# Designing a nanobody against a PhnB-like protein

Target, a PhnB-like domain-containing protein from Actinomycetes: MSFLVSCTDQDEVDYYWSRLTDGGQESQCGWCKDRYGLSWQIVPERLFELLTDPEPARAVAATKAMRGMRKIVIADLEEAVGQV

Starting nanobody (numbered sequentially, not by an antibody scheme): QVKLEESGGGLVQAGGSLRLSCAASGRTYSIDAMGWFRQTPGKERELVAAIRVERGRTHYADSVKGRFTISRDNAKSTVYLQMNSLKPEDTAVYYCAALNIRLLEWYWGPGTQVTVSS

Computed backbone of the complex, before any changes:
Amino acid sequence: MSFLVSCTDQDEVDYYWSRLTDGGQESQCGWCKDRYGLSWQIVPERLFELLTDPEPARAVAATKAMRGMRKIVIADLEEAVGQV
Amino acid sequence: QVKLEESGGGLVQAGGSLRLSCAASGRTYSIDAMGWFRQTPGKERELVAAIRVERGRTHYADSVKGRFTISRDNAKSTVYLQMNSLKPEDTAVYYCAALNIRLLEWYWGPGTQVTVSS
């Protein structure tokens, strides 16, 4: 069983990530497990916008940047997309 | 506030069956998932089974798959755990739990003892 949390900004991402990984485990691409072993994905709404960007190079850059992350950091996504 | 009350625990011989019930009351509209955890002395609570309120998706611990079934009565805010083919290692206090995702809050019942004799 897994839960998806859609966050409006980095503060909300950081809030859920820190609360859920306290006693839990970090994983990749915004995934983590809580202290009970339940899986969560913590994703900002901005990620969905970038992954569906009409410019393919920008969507690919966002995907590649996300795959290198544990907690998703919006600023790092924006930087990767801005370099294309 | 959400209040949970379990029933249906007891003593049963190995290979037997037992059905647990959990009734939720209070602010039940805020519950996103319900489930069952169990705990033996000296260990942390472990997830046994869970069900999503929305669409009724279920999850089971590997140790109980094929033997336990979780179900929910939406009209009564009640969940059930049907436990078949019980083993002595299933002996534990079983806790009903409810989760509010937005608040990251777990609500717990007082627990009901299940004892499986060999």

All structures and binding effects here are computed predictions, not experimental measurements.

## Round 1

Q: Up, down or flat: how does I101->L + E105->Q affect predicted binding?

A: Sharply down, and the model cannot place the variant reliably. In CDR3, I101 lies against target F3 and W40, while E105 has no stable partner. Leucine's different branching may fit those rings poorly, but neither substitution is tested alone.

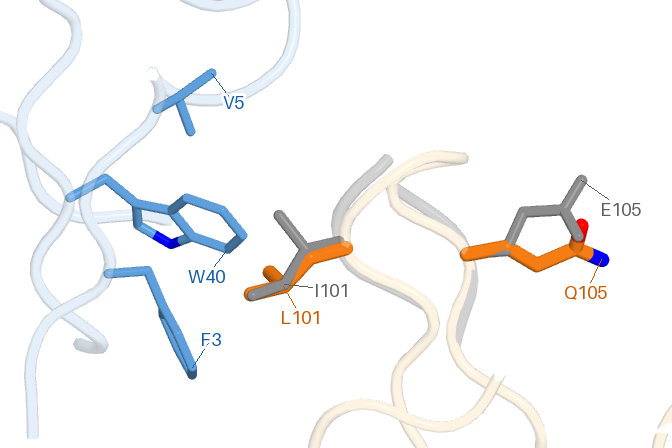
I101->L + E105->Q, overlaid on the parent's pose near target F3, V5 and W40, with old side chains gray, new ones orange and target residues blue. Throughout, dashed lines are the polar contacts of just the one model drawn; the text goes by what most predictions agree on, which may be fewer bonds.

## Round 2

Q: What consequence does A33->G + L99->K have for modelled binding?

A: It becomes much weaker, with no dependable pose. A33 in CDR1 and L99 in CDR3 both touch target F3, and L99 also meets W40. Removing a methyl group or bringing charge to this aromatic patch could each be costly.

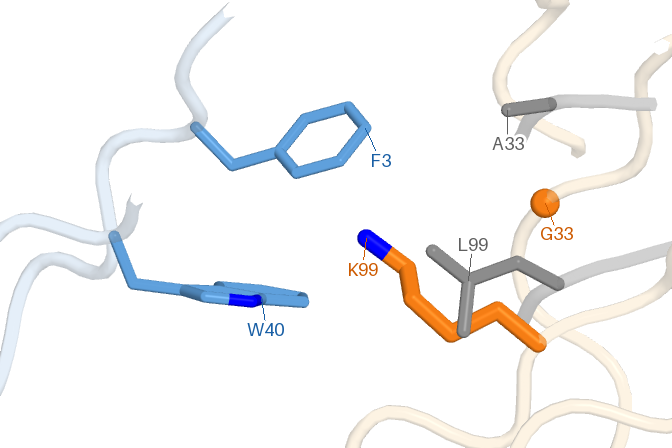
A33->G + L99->K beside target F3 and W40.

## Round 3

Q: Is H59->W likely to gain or lose affinity?

A: A large gain is predicted, making this the new parent. In CDR2, H59 touches target M1 and hydrogen-bonds to its backbone. Tryptophan gives up that bond but spans M1 and L38, so broader nonpolar contact may help.

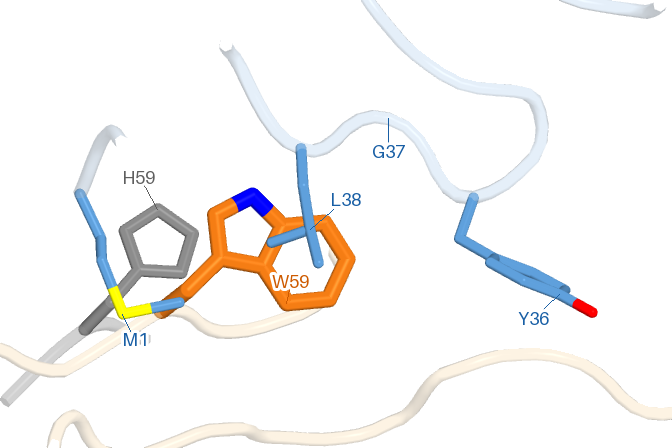
H59->W with target M1, Y36 and L38.

## Round 4

Q: Does R52->F send predicted binding up, down or nowhere?

A: Far down, leaving the pose uncertain. R52 in CDR2 rests on target F3 and hydrogen-bonds to the backbone of S2. A rigid ring cannot supply that bond and may fit badly.

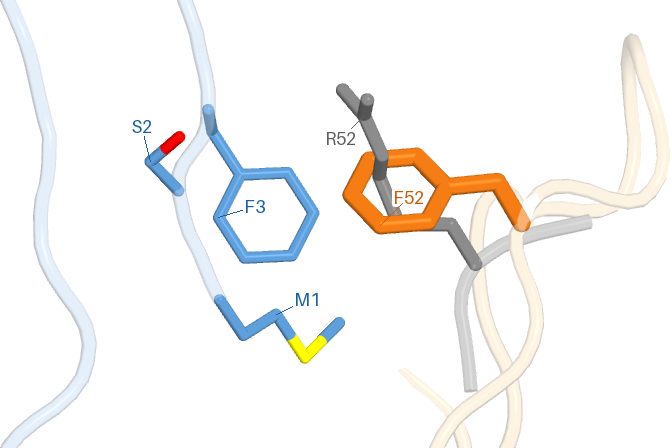
R52->F near target M1, S2 and F3.

## Round 5

Q: What does L104->V + W106->Y do to modelled binding?

A: It becomes stronger, and both CDR3 substitutions enter the parent. V104 keeps leucine's contacts with target helix residues Y16, R19 and L20 but loses W40. Where W106 touches only target L38, tyrosine also meets Y36 and hydrogen-bonds to D34. That bond plausibly helps, though the credit cannot be divided.

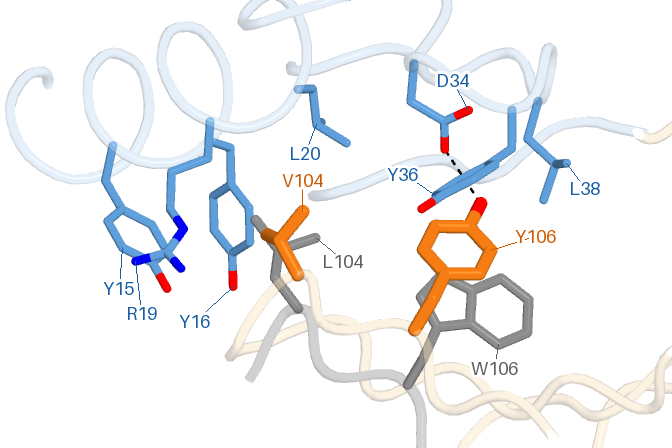
L104->V + W106->Y among target Y16, R19, L20, D34, Y36 and L38.

## Round 6

Q: Should V104->S be expected to gain or lose affinity?

A: It is expected to lose a great deal. Serine forms a backbone hydrogen bond to target R19 but abandons valine's packing against Y16, R19 and L20. This helix face seems to need a nonpolar partner.

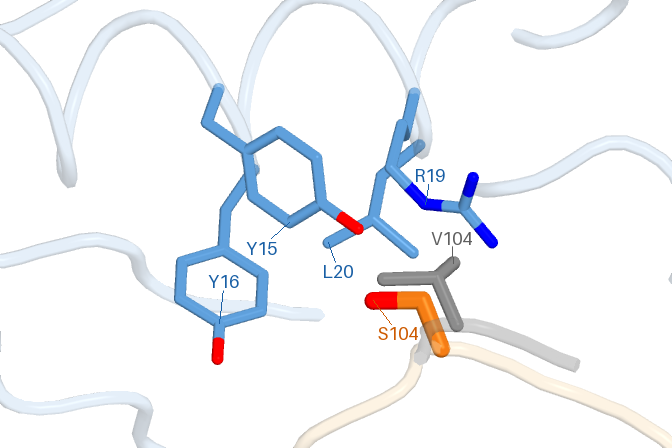
V104->S facing target Y16, R19 and L20.

## Round 7

Q: Up, down or flat: where does R102->H take predicted binding?

A: Down. The backbone hydrogen bond from this CDR3 position moves from target Y15 to Y16, which hardly explains the loss. Histidine's weaker positive character near target E12 might contribute.

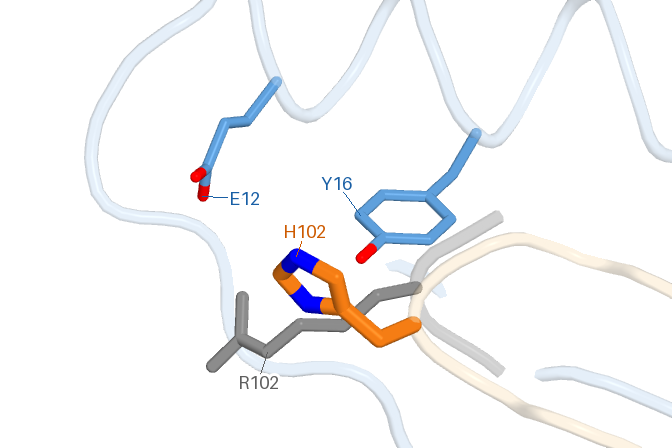
R102->H near target E12 and Y16.

## Round 8

Q: What follows from W59->H + Y106->W for modelled binding?

A: It weakens greatly, and no trustworthy pose emerges. The reversions remove the large ring beside target M1 and the hydroxyl beside D34. Only V104 now differs from the start, so valine alone appears insufficient.

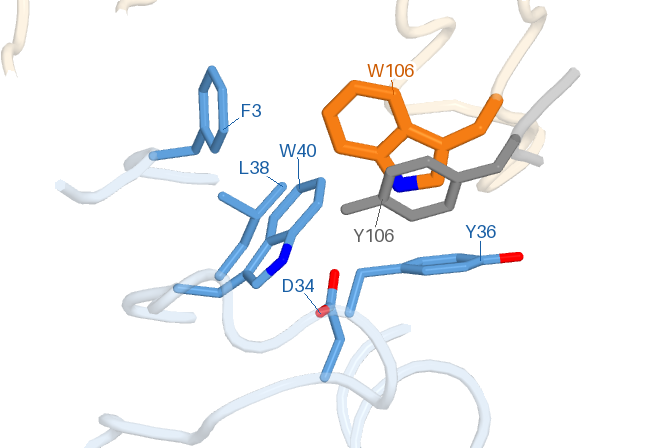
Y106->W with target D34, Y36, L38 and W40.

## Round 9

Q: Assess R52->K + Y106->R: is affinity likely to rise or fall?

A: A steep fall is predicted. K52 keeps arginine's contacts with target M1 and F3 and hydrogen-bonds to the S2 backbone. R106 forms a salt bridge with target D34 but loses L38. Charge may be a poor replacement for the ring, although lysine could share the blame.

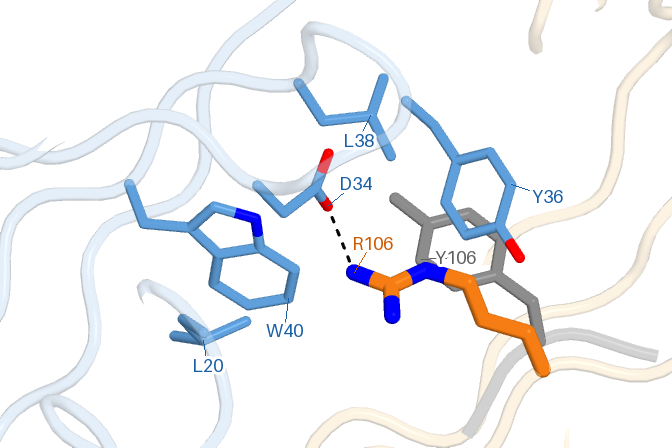
Y106->R with target D34, Y36 and L38.

## Round 10

Q: Is predicted binding up, down or flat with W59->Y + L103->G?

A: Down. Y59 still touches target M1. In CDR3, L103 only grazes target Y15 and R19, whereas glycine makes a backbone hydrogen bond to R19. Framework L47 loses target M1 and L38. A smaller ring or a floppier loop could be responsible.

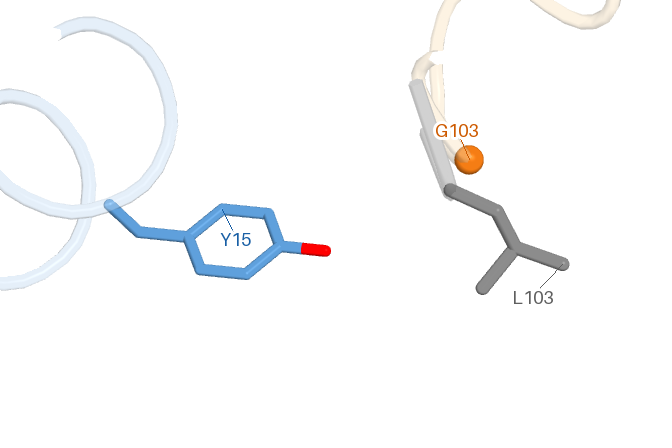
L103->G beside target Y15.

## Round 11

Q: How does A33->T + Y106->S change modelled binding?

A: It becomes far weaker, without a reliable pose. Threonine may crowd target F3, and serine is probably too short to replace tyrosine against D34, Y36 and L38. The two effects cannot be separated.

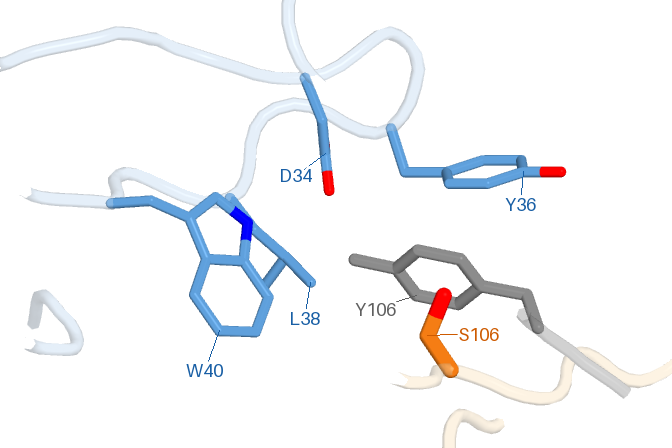
Y106->S near target D34, Y36 and L38.

## Round 12

Q: Is Y106->D likely to gain or lose affinity?

A: A heavy loss is predicted, and the binder's placement becomes uncertain. Aspartate removes the ring lying against target Y36 and L38, and probably repels D34, tyrosine's hydrogen-bond partner.

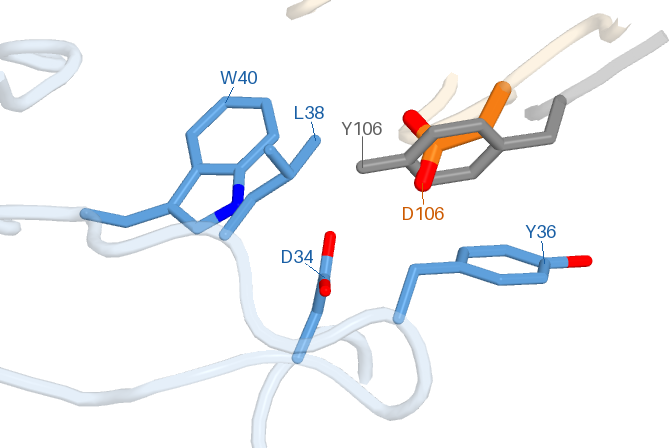
Y106->D near target D34, Y36 and L38.

## Round 13

Q: Up, down or flat: what is predicted for A50->L?

A: Down. Both side chains touch target M1 from CDR2, so the contacts give no explanation. Space may simply be tight.

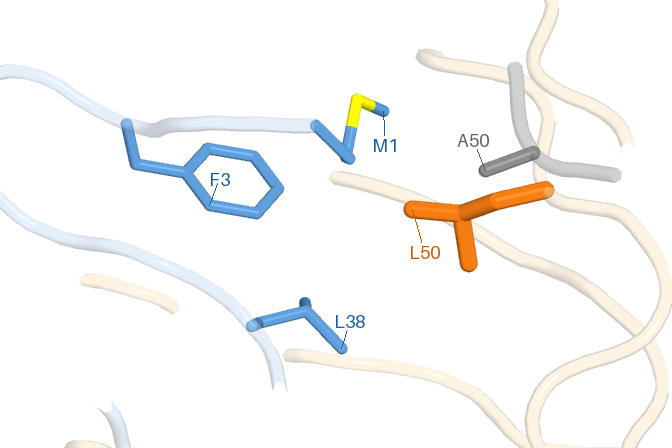
A50->L with target M1, F3 and L38.

## Round 14

Q: What consequence does I101->L + L103->P have for modelled binding?

A: It becomes much weaker. L101 keeps target W40 and gains a backbone hydrogen bond to Y16, but loses F3, as does binder L99. P103 only brushes target Y15. As in round 1, leucine at 101 is a suspect, here apparently loosening the hold on F3.

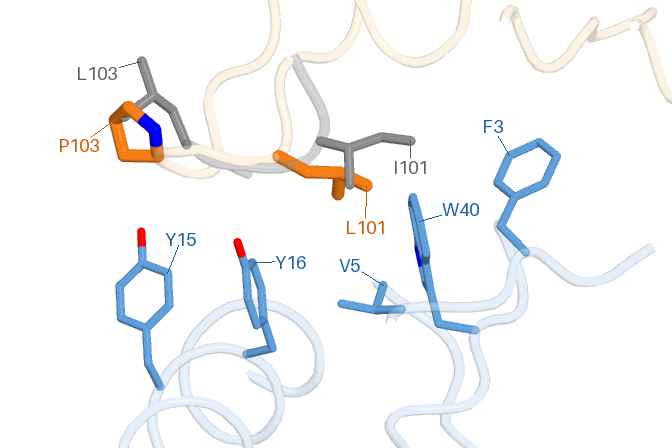
I101->L + L103->P among target F3, Y15, Y16 and W40.

## Round 15

Q: Should L103->P alone gain or lose affinity?

A: It is predicted to gain, and becomes the parent. Proline settles against target Y15, which leucine only grazes. Binder R102 trades its backbone bond to target Y15 for a salt bridge with E12 and a hydrogen bond to the S6 backbone, while I101's backbone bonds to Y16. Proline may brace the loop favorably. This also points to I101->L as the liability in round 14.

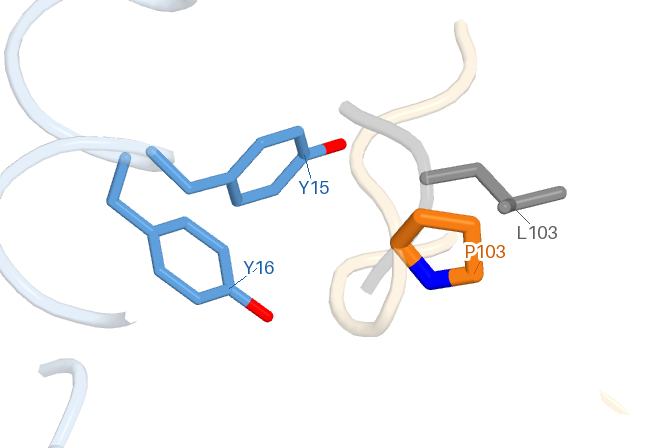
L103->P beside target Y15 and Y16.

## Round 16

Q: Does W59->H leave predicted binding up, down or flat?

A: About flat, so the parent keeps W59. Either ring touches target M1. Tryptophan's advantage in round 3 seems to depend on context: its contact with target L38 has been absent since round 5, and the altered CDR3 may now compensate.

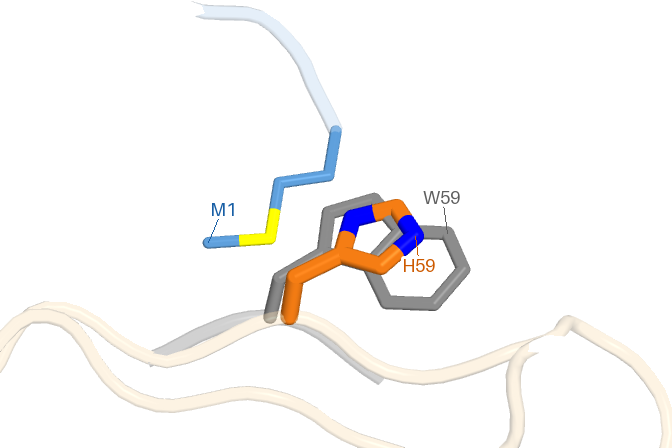
W59->H beside target M1.

## Round 17

Q: What does V104->T mean for modelled binding?

A: It becomes much weaker. Threonine keeps target L20 and reaches W40, but loses packing against Y16 and R19, and its backbone hydrogen bond shifts from Y15 to R19. Since threonine resembles valine in shape, polarity is the likely problem, as with serine.

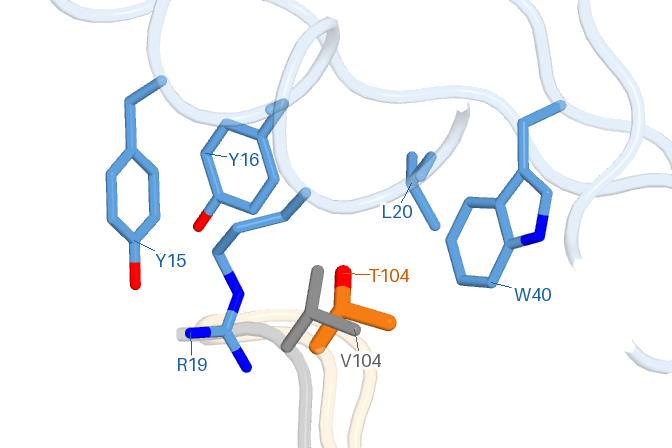
V104->T among target Y15, Y16, R19, L20 and W40.

## What this target wants

The best design, from round 15, carries H59->W + L103->P + L104->V + W106->Y. It has a confidently modelled interface and is predicted to bind far better than the start.

Final sequence: QVKLEESGGGLVQAGGSLRLSCAASGRTYSIDAMGWFRQTPGKERELVAAIRVERGRTWYADSVKGRFTISRDNAKSTVYLQMNSLKPEDTAVYYCAALNIRPVEYYWGPGTQVTVSS

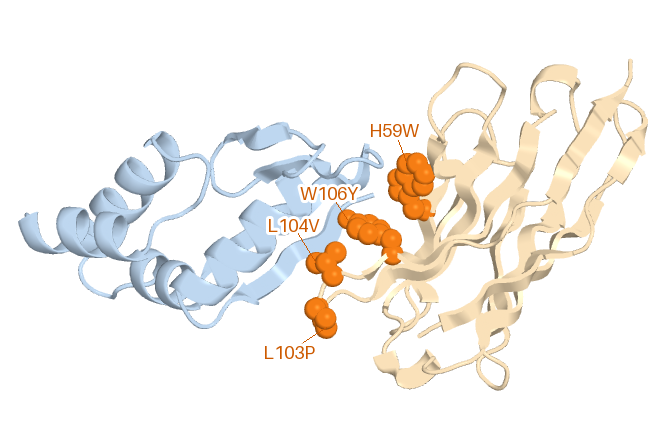
The final complex, with the target pale blue, the binder pale orange and side chains that differ from the start as orange spheres.

The predictions favor nonpolar cover for target F3 and W40, supplied by binder L99 and I101, with A33 beside F3. Around target M1, they favor a small residue at 50, arginine at 52, and tryptophan or, in the final context, histidine at 59.

Along the target helix, they favor arginine at 102 for E12, proline at 103 for Y15, and nonpolar valine at 104 for Y16, R19 and L20. At 106 they favor tyrosine, which hydrogen-bonds to target D34 and joins framework F37 and W108 around Y36.

They argue against leucine at 50 or 101, phenylalanine at 52, histidine at 102, hydroxyl side chains at 104 and aspartate at 106. Other replacements at 106, and those at 33 and 99, fare poorly only in pairs, so that evidence is weaker.